An aspartate in a loop of the small ubiquitin-related modifier from Plectus sambesii lay at the heart of this binding site, with further acidic side chains and a helical pair of phenylalanines nearby. The binder was an antibody Fv, numbered here sequentially along each chain. Its effects on binding were judged from predicted complexes, so structures and outcomes alike were computed, not measured.

Target sequence: MKCNVIKNLIDQLNKVQISAASQSAPAAAASVATTTIKSGQRSITVKVIDQDGRQIEFQMNYDSKLGRVMTQYAARKGMPVKSLKFSFDGVRVQEEHTPEFFDMEDGDIIEVFHLTEGGCY

Starting antibody: VH: QVQLQQSGPELVRPGASVKISCKASGYISPAEVMNWVKQRPGQGLEWIGWITPDDGETKYNEKFKGKATLTVDKSSSTAFMQLSSLTSEDSAVYFCATRKRYILDYWGQGTTVTVSS VL: DIVMTQAAFSNPVTLGTSASISCRSSKSLPPWYLEGVVYWYLQRPGQSPQLLIYRISKRFSGVPDRFSGSGSGTDFALRISRVEAEDVGVYYCGQTVRGVPTFGTGTKLELK

Predicted complex (target, then binder):
Amino acid sequence: MKCNVIKNLIDQLNKVQISAASQSAPAAAASVATTTIKSGQRSITVKVIDQDGRQIEFQMNYDSKLGRVMTQYAARKGMPVKSLKFSFDGVRVQEEHTPEFFDMEDGDIIEVFHLTEGGCY
Amino acid sequence: QVQLQQSGPELVRPGASVKISCKASGYISPAEVMNWVKQRPGQGLEWIGWITPDDGETKYNEKFKGKATLTVDKSSSTAFMQLSSLTSEDSAVYFCATRKRYILDYWGQGTTVTVSS
Amino acid sequence: DIVMTQAAFSNPVTLGTSASISCRSSKSLPPWYLEGVVYWYLQRPGQSPQLLIYRISKRFSGVPDRFSGSGSGTDFALRISRVEAEDVGVYYCGQTVRGVPTFGTGTKLELK
Repeated sequence: MKCNVIKNLIDQLNKVQISAASQSAPAAAASVATTTIKSGQRSITVKVIDQDGRQIEFQMNYDSKLGRVMTQYAARKGMPVKSLKFSFDGVRVQEEHTPEFFDMEDGDIIEVFHLTEGGCY
Repeated sequence: QVQLQQSGPELVRPGASVKISCKASGYISPAEVMNWVKQRPGQGLEWIGWITPDDGETKYNEKFKGKATLTVDKSSSTAFMQLSSLTSEDSAVYFCATRKRYILDYWGQGTTVTVSS
Repeated sequence: DIVMTQAAFSNPVTLGTSASISCRSSKSLPPWYLEGVVYWYLQRPGQSPQLLIYRISKRFSGVPDRFSGSGSGTDFALRISRVEAEDVGVYYCGQTVRGVPTFGTGTKLELK
């Protein structure tokens, strides 16, 4: 069995919104809500991609903790979160990190790996 | 704007160690990663490793494990690279460079290390 | 590991004409990395490298629009229109996948 990044597999219904009511708005609507989004209301789409290219998209607040994404990803996959390593730009993602910490942009990618016991080459 | 100021040139004997500094001024995001790059005379760029200034996480090019040691002092915004057991192969210009979101965007001026026999 | 390969010299160019510099990676980059990981530097004589292009084709702040980048798969290129004397130097491509930067071997731009 090979762990190659040879395809983007889009699981059906893989989008999971992580939001306490935040969402991307149309440009016109966003311009009307400018003052409400200046105080940390910016939302962002983050992709979590495994070594087979399978991805789950998460929509979250820019200042919300990625630990929620990590936990929801693990639950969706039926795995303990402790069995997974999440990485952005080669740096390990910790549960307290936020998209703001990494200065992320929409569609940025967090890679997920199985730790040594369940590893894929 | 970010500026990276490196320590001055070093003339050292084989077998010694040297410690090069890289001081950052201007705003540096806590997510920026300090990289070190070697360039021998007339040759290309060779990545040595990086360190995160926030928590000191490191990653090394396998070729430089045991040769280079990366540290940071957060209070002075200064990163350090120590090179040990110097040989003539270590004579080079060494650059520090910041990385954010995949890109080494700002570079120091370089520090020349000369190992003379 | 990914190796980035460049020819050591470009064809010599006349000031005001265009130049093109090629770079090839030893492996196809994962599709989700193509926009995020390929960059170009200029190192002028006696200076440190200077970022020109990132994300294959985006110009860094302050870089003139006569510099442009392109590519896909394993093949990438930097194009310089209207070459000026200050463009002389060595051009490096590079990539960062999983936090590991690798640099091309460098291409020296020469004037006729």

That aspartate, target D89, was held by heavy-chain R99 and Y102 of CDR-H3, while heavy-chain K100 and R101 paired with target D103, E105 and D108. Heavy-chain CDR-H1 rested on target F101 and F102, and the light chain covered strand residues including I49, I109 and E111. Each variant was compared with the parent sequence, the best design up to that point.

Light-chain P31->L, in CDR-L1, was predicted to destabilize binding. The proline had made no steady target contact, yet the variant could not be placed reliably on the target. Contacts did not explain this, although proline's constrained backbone may have shaped the loop.

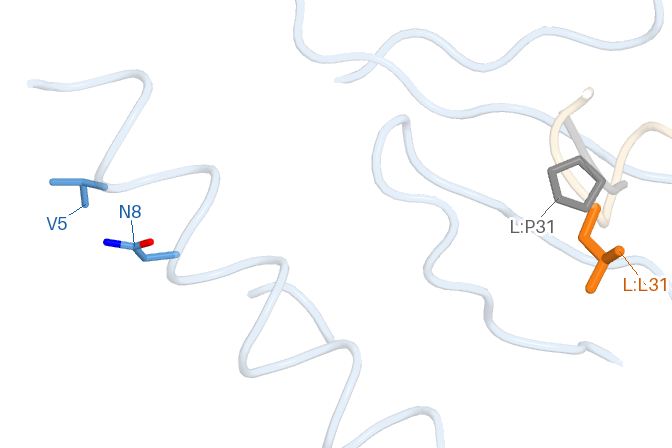
Light-chain P31->L is shown with the old side chain in gray, the new one in orange and target residues V5 and N8 in blue. Throughout, dashed lines are the polar contacts of just the one model drawn; the discussion ignores those that don't recur across predictions.

With heavy-chain P30->V in place, predicted binding was far weaker than for the parent sequence. This CDR-H1 proline had lain against target F101, and valine yielded no trustworthy complex. Both residues are small and nonpolar, which suggested that the ring's shape or rigidity mattered.

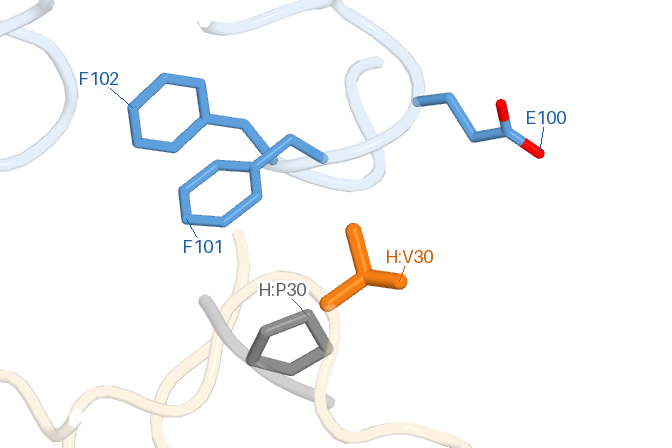
Heavy-chain P30->V beside target E100, F101 and F102.

Judged against the parent sequence, light-chain G99->T conferred greatly diminished binding in the model. The CDR-L3 glycine had only grazed target D89 and G90, and the variant's position was uncertain. A side chain may have crowded this approach or strained the antibody loop.

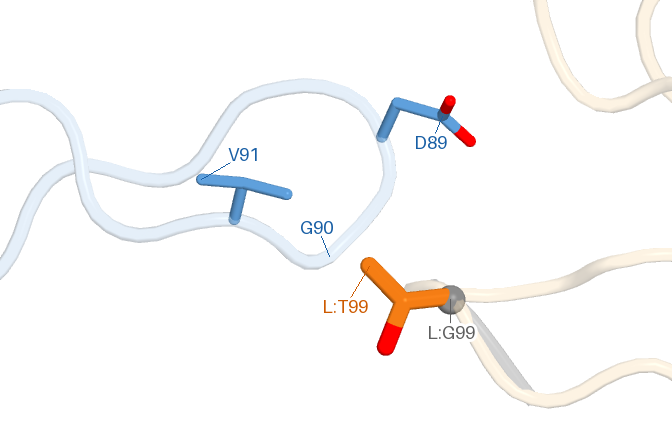
Light-chain G99->T, overlaid on the parent's pose, near target D89, G90 and V91.

Our calculations indicated that heavy-chain R101->I with light-chain G99->R strongly disfavored complex formation. No dependable arrangement emerged. Isoleucine could not reproduce the arginine's salt bridges to target E105 and D108, but the glycine was also replaced, so neither mutation could be blamed alone.

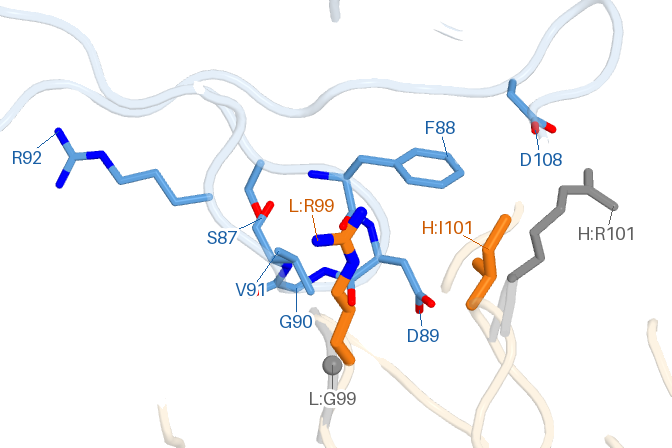
Heavy-chain R101->I and light-chain G99->R, overlaid on the parent's pose, near target F88, D89, G90 and D108.

For heavy-chain A31->G, the computed verdict was stabilizing. Alanine had packed against target F101 and F102, whereas glycine formed a backbone-to-backbone hydrogen bond with F101. Heavy-chain R99 also gained packing on target D89. Removing the methyl group probably let CDR-H1 approach the helix more closely. This variant became the parent sequence.

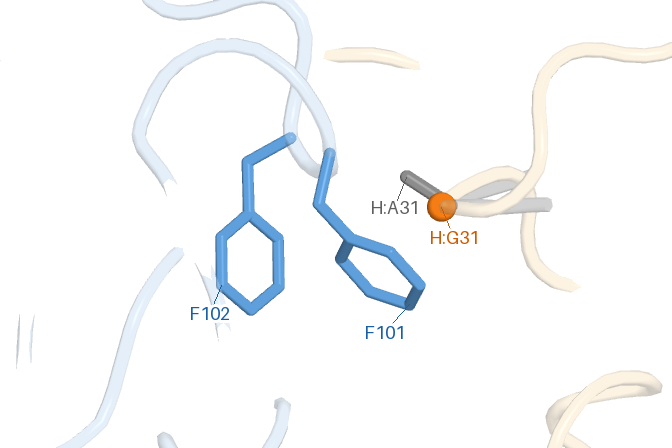
Heavy-chain A31->G beside target F101 and F102.

With light-chain W32->Y, modelled binding was about the same, and tryptophan was retained. Both CDR-L1 aromatics covered target I49 and G53, with tyrosine touching I109 instead of D52. This strand surface apparently accepted either flat ring.

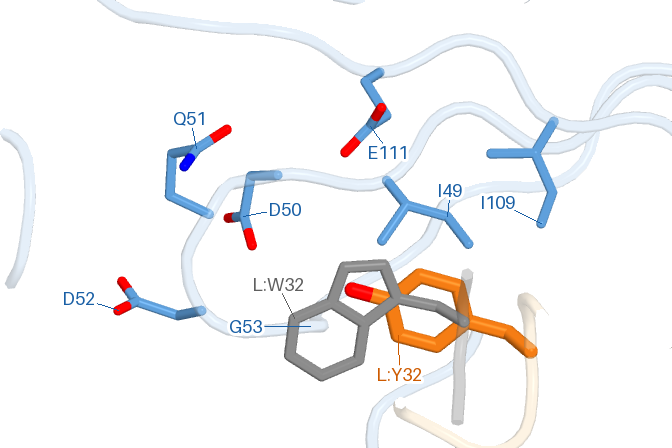
Light-chain W32->Y among target I49, D52, G53 and I109.

Relative to the parent sequence, heavy-chain W50->Y sharply reduced predicted binding. The CDR-H2 tryptophan had rested on target G90, and the tyrosine variant found no convincing fit. Glycine leaves its backbone exposed, and the broader indole may have covered it better or supported neighboring antibody loops.

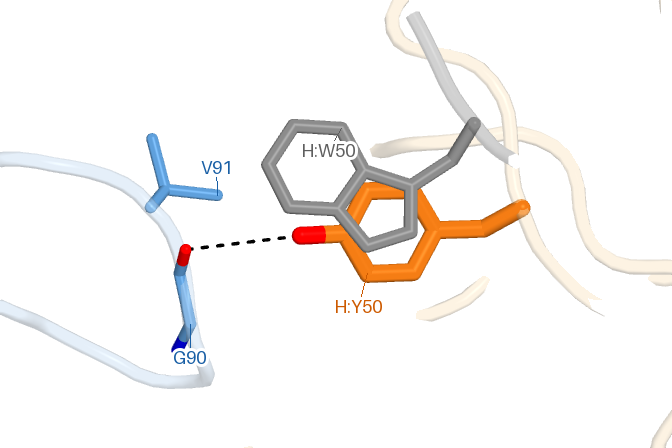
Heavy-chain W50->Y beside target G90 and V91.

The calculations indicated that light-chain E35->D was neutral toward complex formation. Neither acid contacted the target steadily from this CDR-L1 position. Packing between heavy-chain D54 and target F101 lapsed without evident cost, and the parent sequence stood.

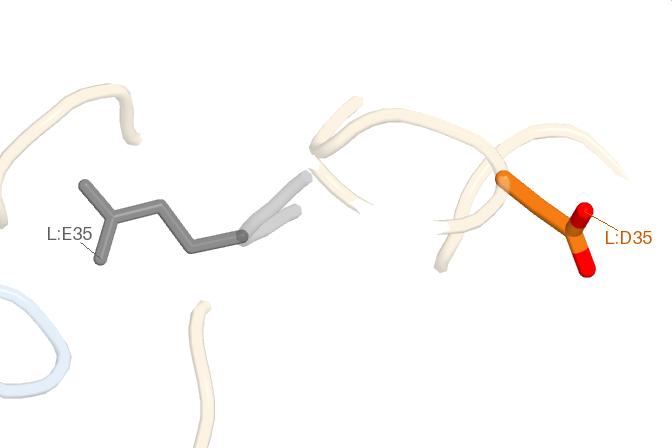
Light-chain E35->D, with the parent overlaid on the new pose and no target residue close enough to draw.

Heavy-chain T52->S, light-chain Y33->H and light-chain R98->K were together predicted to be strongly destabilizing. The threonine had packed on target V91 and the tyrosine on E111, while the arginine had paired with E111 and leaned on F113. The variant gave no credible complex. Each substitution was conservative but reduced side-chain size, so several small losses may have accumulated.

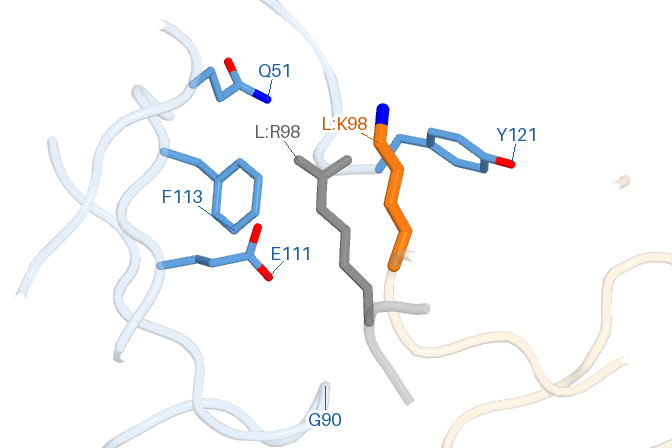
Light-chain R98->K, overlaid on the parent's pose, near target Q51, E111 and F113.

With heavy-chain R101->G and light-chain W32->Y in place, predicted binding was much weaker, and the binding geometry was unresolved. Because the tyrosine alone had been neutral, suspicion fell on the loss of arginine. Glycine removed the charge that had met target E105 and D108 and may also have loosened CDR-H3.

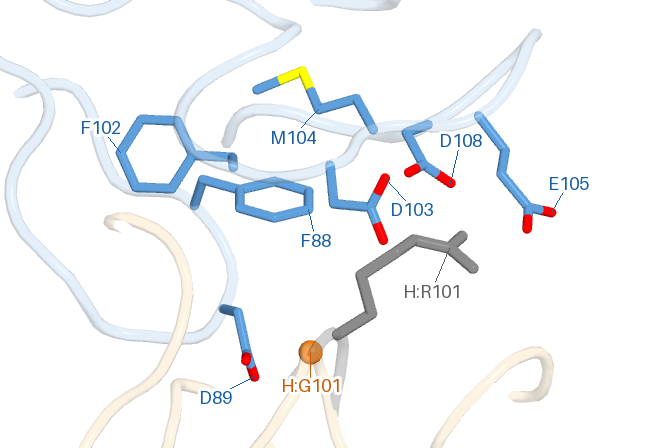
Heavy-chain R101->G, overlaid on the parent's pose, near target D89, D103, E105 and D108.

Compared with the parent sequence, heavy-chain P30->F conferred diminished binding in the model. Phenylalanine still packed on target F101, so lost contact was not the explanation. Taken with the valine result, this pointed to a role for proline in setting the shape of CDR-H1.

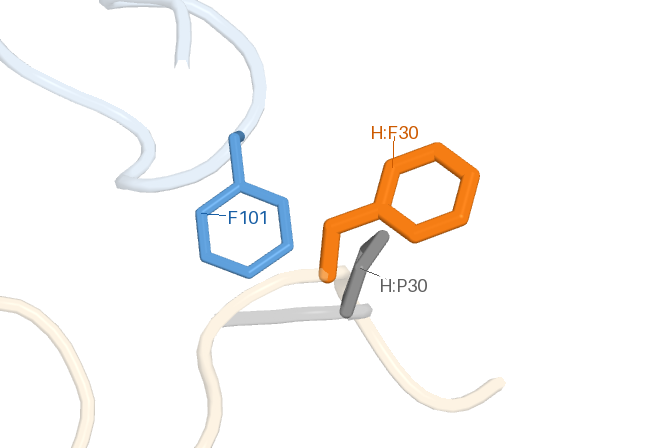
Heavy-chain P30->F beside target F101.

Our calculations indicated that light-chain G36->K favored complex formation. Where glycine had made no lasting contact, lysine reached from CDR-L1 to hydrogen-bond with the backbone of target G107 and pack on I109. Heavy-chain R101 meanwhile exchanged its salt bridge to target D108 for one to D103. A long, positive side chain plausibly suited this acidic edge, and the mutation was carried forward.

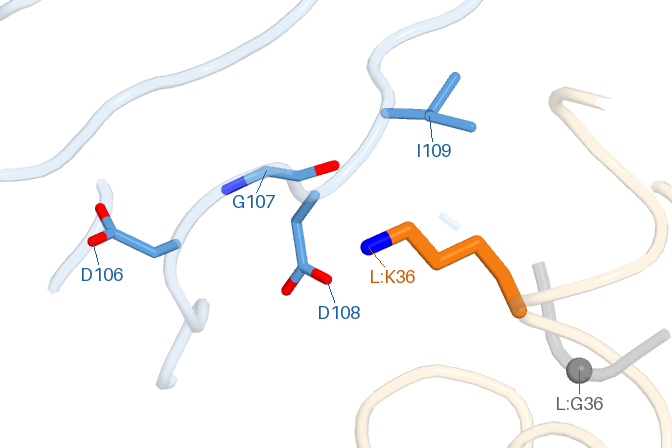
Light-chain G36->K, with the parent overlaid on the new pose, near target G107, D108 and I109.

For heavy-chain W50->D with light-chain G99->R, the computed verdict was strongly destabilizing. Aspartate lost the tryptophan's slight contact with target G90 and V91, although the new arginine packed on G90 and hydrogen-bonded to its backbone. Light-chain R55 gained a salt bridge to target E105, but heavy-chain T52 left V91 and light-chain Y33 left E111. The new polar contacts apparently could not offset the disturbance, and either mutation might have caused it.

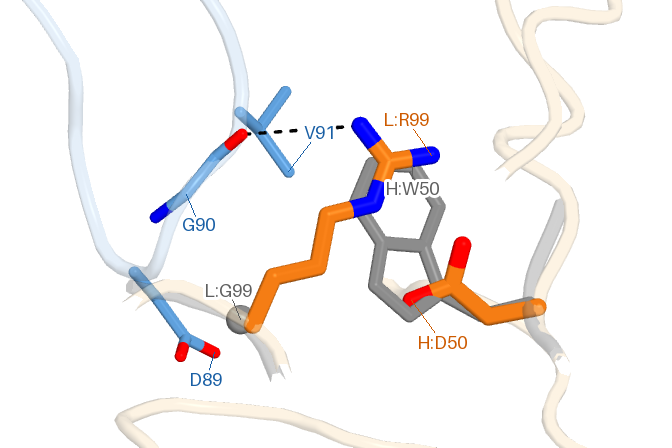
Heavy-chain W50->D and light-chain G99->R near target D89, G90 and V91.

With light-chain K36->R, expected binding was essentially unchanged. Arginine kept the contacts with target G107 and I109 and added a salt bridge to D108, but it also approached the positive target K47. Attraction and repulsion may have cancelled, and lysine stayed.

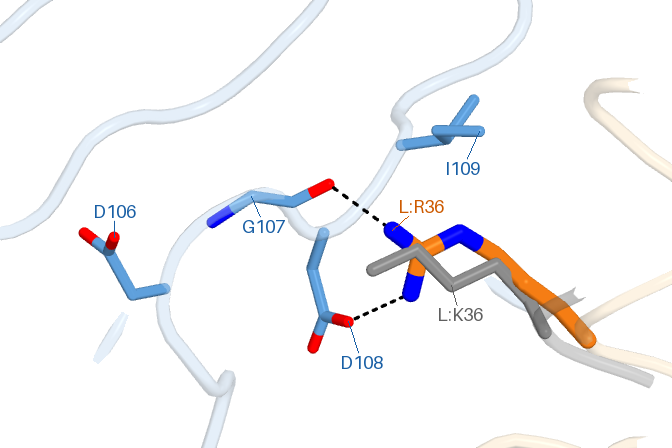
Light-chain K36->R near target G107, D108 and I109.

Judged against the parent sequence, light-chain L34->R with light-chain R55->Y conferred improved predicted binding. Neither new residue contacted the target steadily, and the old CDR-L2 arginine had by then only brushed target E105. Heavy-chain R101 regained a backbone hydrogen bond to target D89 while losing its D103 salt bridge, and light-chain K36 stopped packing on I109. These shifts did not clearly explain the gain. Both mutations were kept.

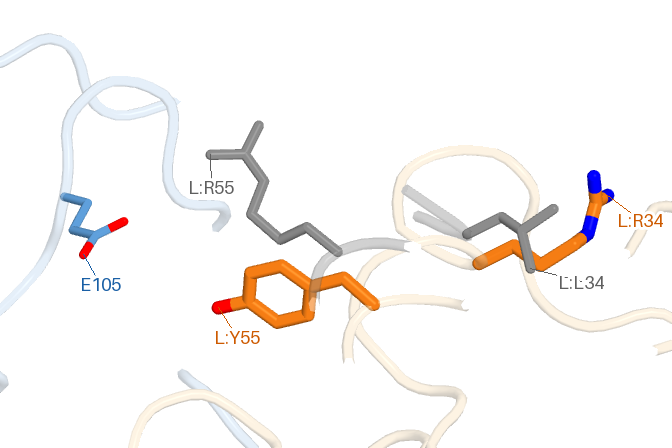
Light-chain L34->R and R55->Y, with target E105.

The calculations indicated that heavy-chain D54->I, heavy-chain E57->Q and light-chain Y33->L together favored complex formation. In CDR-H2, isoleucine gave target F101 a nonpolar partner in place of an acid. Glutamate had only skimmed target G90 through R92, whereas glutamine packed on R92 and hydrogen-bonded to its backbone. Leucine kept tyrosine's packing on target E111 but not its hydrogen bond. Elsewhere, heavy-chain D55 gained a hydrogen bond to target H97, and light-chain W32 packed on E111. Shedding negative charge near an acidic target may have helped, but no mutation was isolated. All three entered the parent sequence.

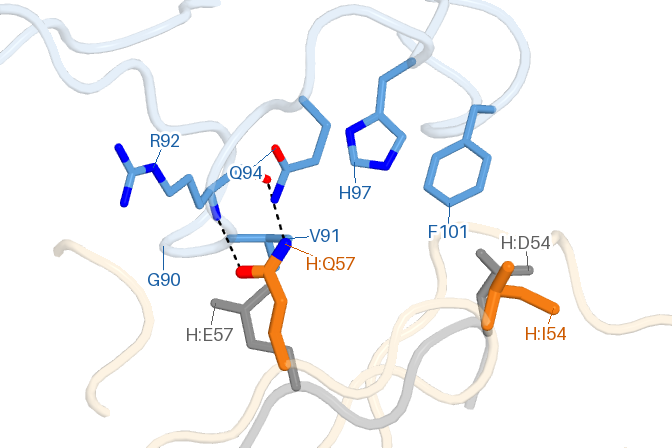
Heavy-chain D54->I and E57->Q near target V91, R92, H97 and F101.

Heavy-chain G31->S, I54->E and Y102->R were jointly predicted to destabilize binding. Serine still hydrogen-bonded to the backbone of target F101, but the backbone-to-backbone bond was gone, and glutamate put a charge against that ring. The new arginine formed salt bridges with target D89 and D108, yet tyrosine's backbone bond to D89 disappeared. Heavy-chain R99 lost its D89 salt bridge, R101 shifted from target D89 toward D103, and D55 released target H97. The added charge may merely have displaced existing interactions, though the causes could not be separated. The parent sequence was retained.

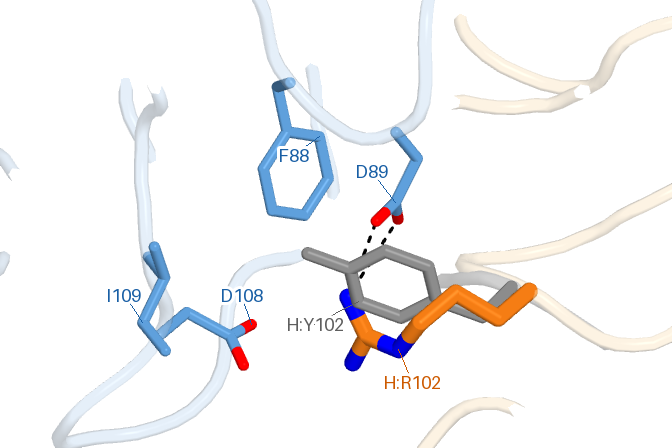
Heavy-chain Y102->R near target F88, D89, D108 and I109.

The best design therefore carried heavy-chain A31->G, D54->I and E57->Q with light-chain Y33->L, L34->R, G36->K and R55->Y. Its predicted binding was far better than that of the starting antibody, and its interface was modelled with confidence.

Final antibody: VH: QVQLQQSGPELVRPGASVKISCKASGYISPGEVMNWVKQRPGQGLEWIGWITPIDGQTKYNEKFKGKATLTVDKSSSTAFMQLSSLTSEDSAVYFCATRKRYILDYWGQGTTVTVSS VL: DIVMTQAAFSNPVTLGTSASISCRSSKSLPPWLREKVVYWYLQRPGQSPQLLIYYISKRFSGVPDRFSGSGSGTDFALRISRVEAEDVGVYYCGQTVRGVPTFGTGTKLELK

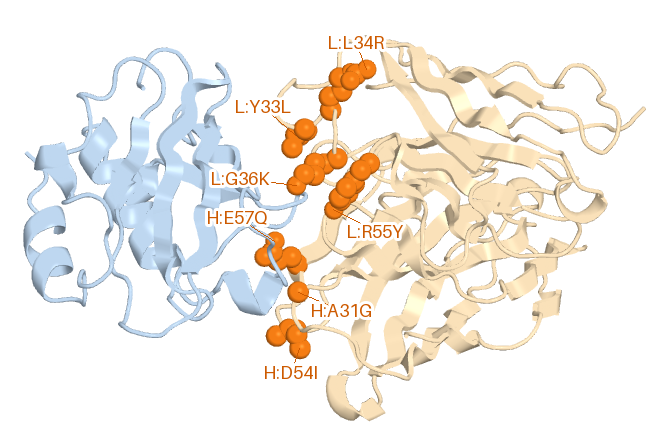
The whole final complex, with the target in pale blue, the antibody in pale orange and side chains that differ from the start as orange spheres.

The predictions favored a binder that gripped target D89 through the charge of heavy-chain R99 and the backbone of R101 and Y102. Long, positive side chains suited the adjoining acids: heavy-chain K100 at target D103, heavy-chain R101 at E105 and D108, light-chain K36 at D108, and light-chain R98 at E111. Target F101 was best met by proline, glycine and a nonpolar residue at heavy-chain positions 30, 31 and 54. The target's G90 and V91 favored heavy-chain W50, with glycine left at light-chain 99, while its I49 and I109 accepted either aromatic tried at light-chain 32. Polar heavy-chain D55 and Q57 completed the rim at target H97 and R92.

The predictions argued against replacing heavy-chain P30 or light-chain P31, shrinking heavy-chain W50, adding a side chain at light-chain 99 or removing heavy-chain R101. Even on this acidic surface, an extra salt bridge did not assure better predicted binding when it came near a like charge or at the expense of established contacts.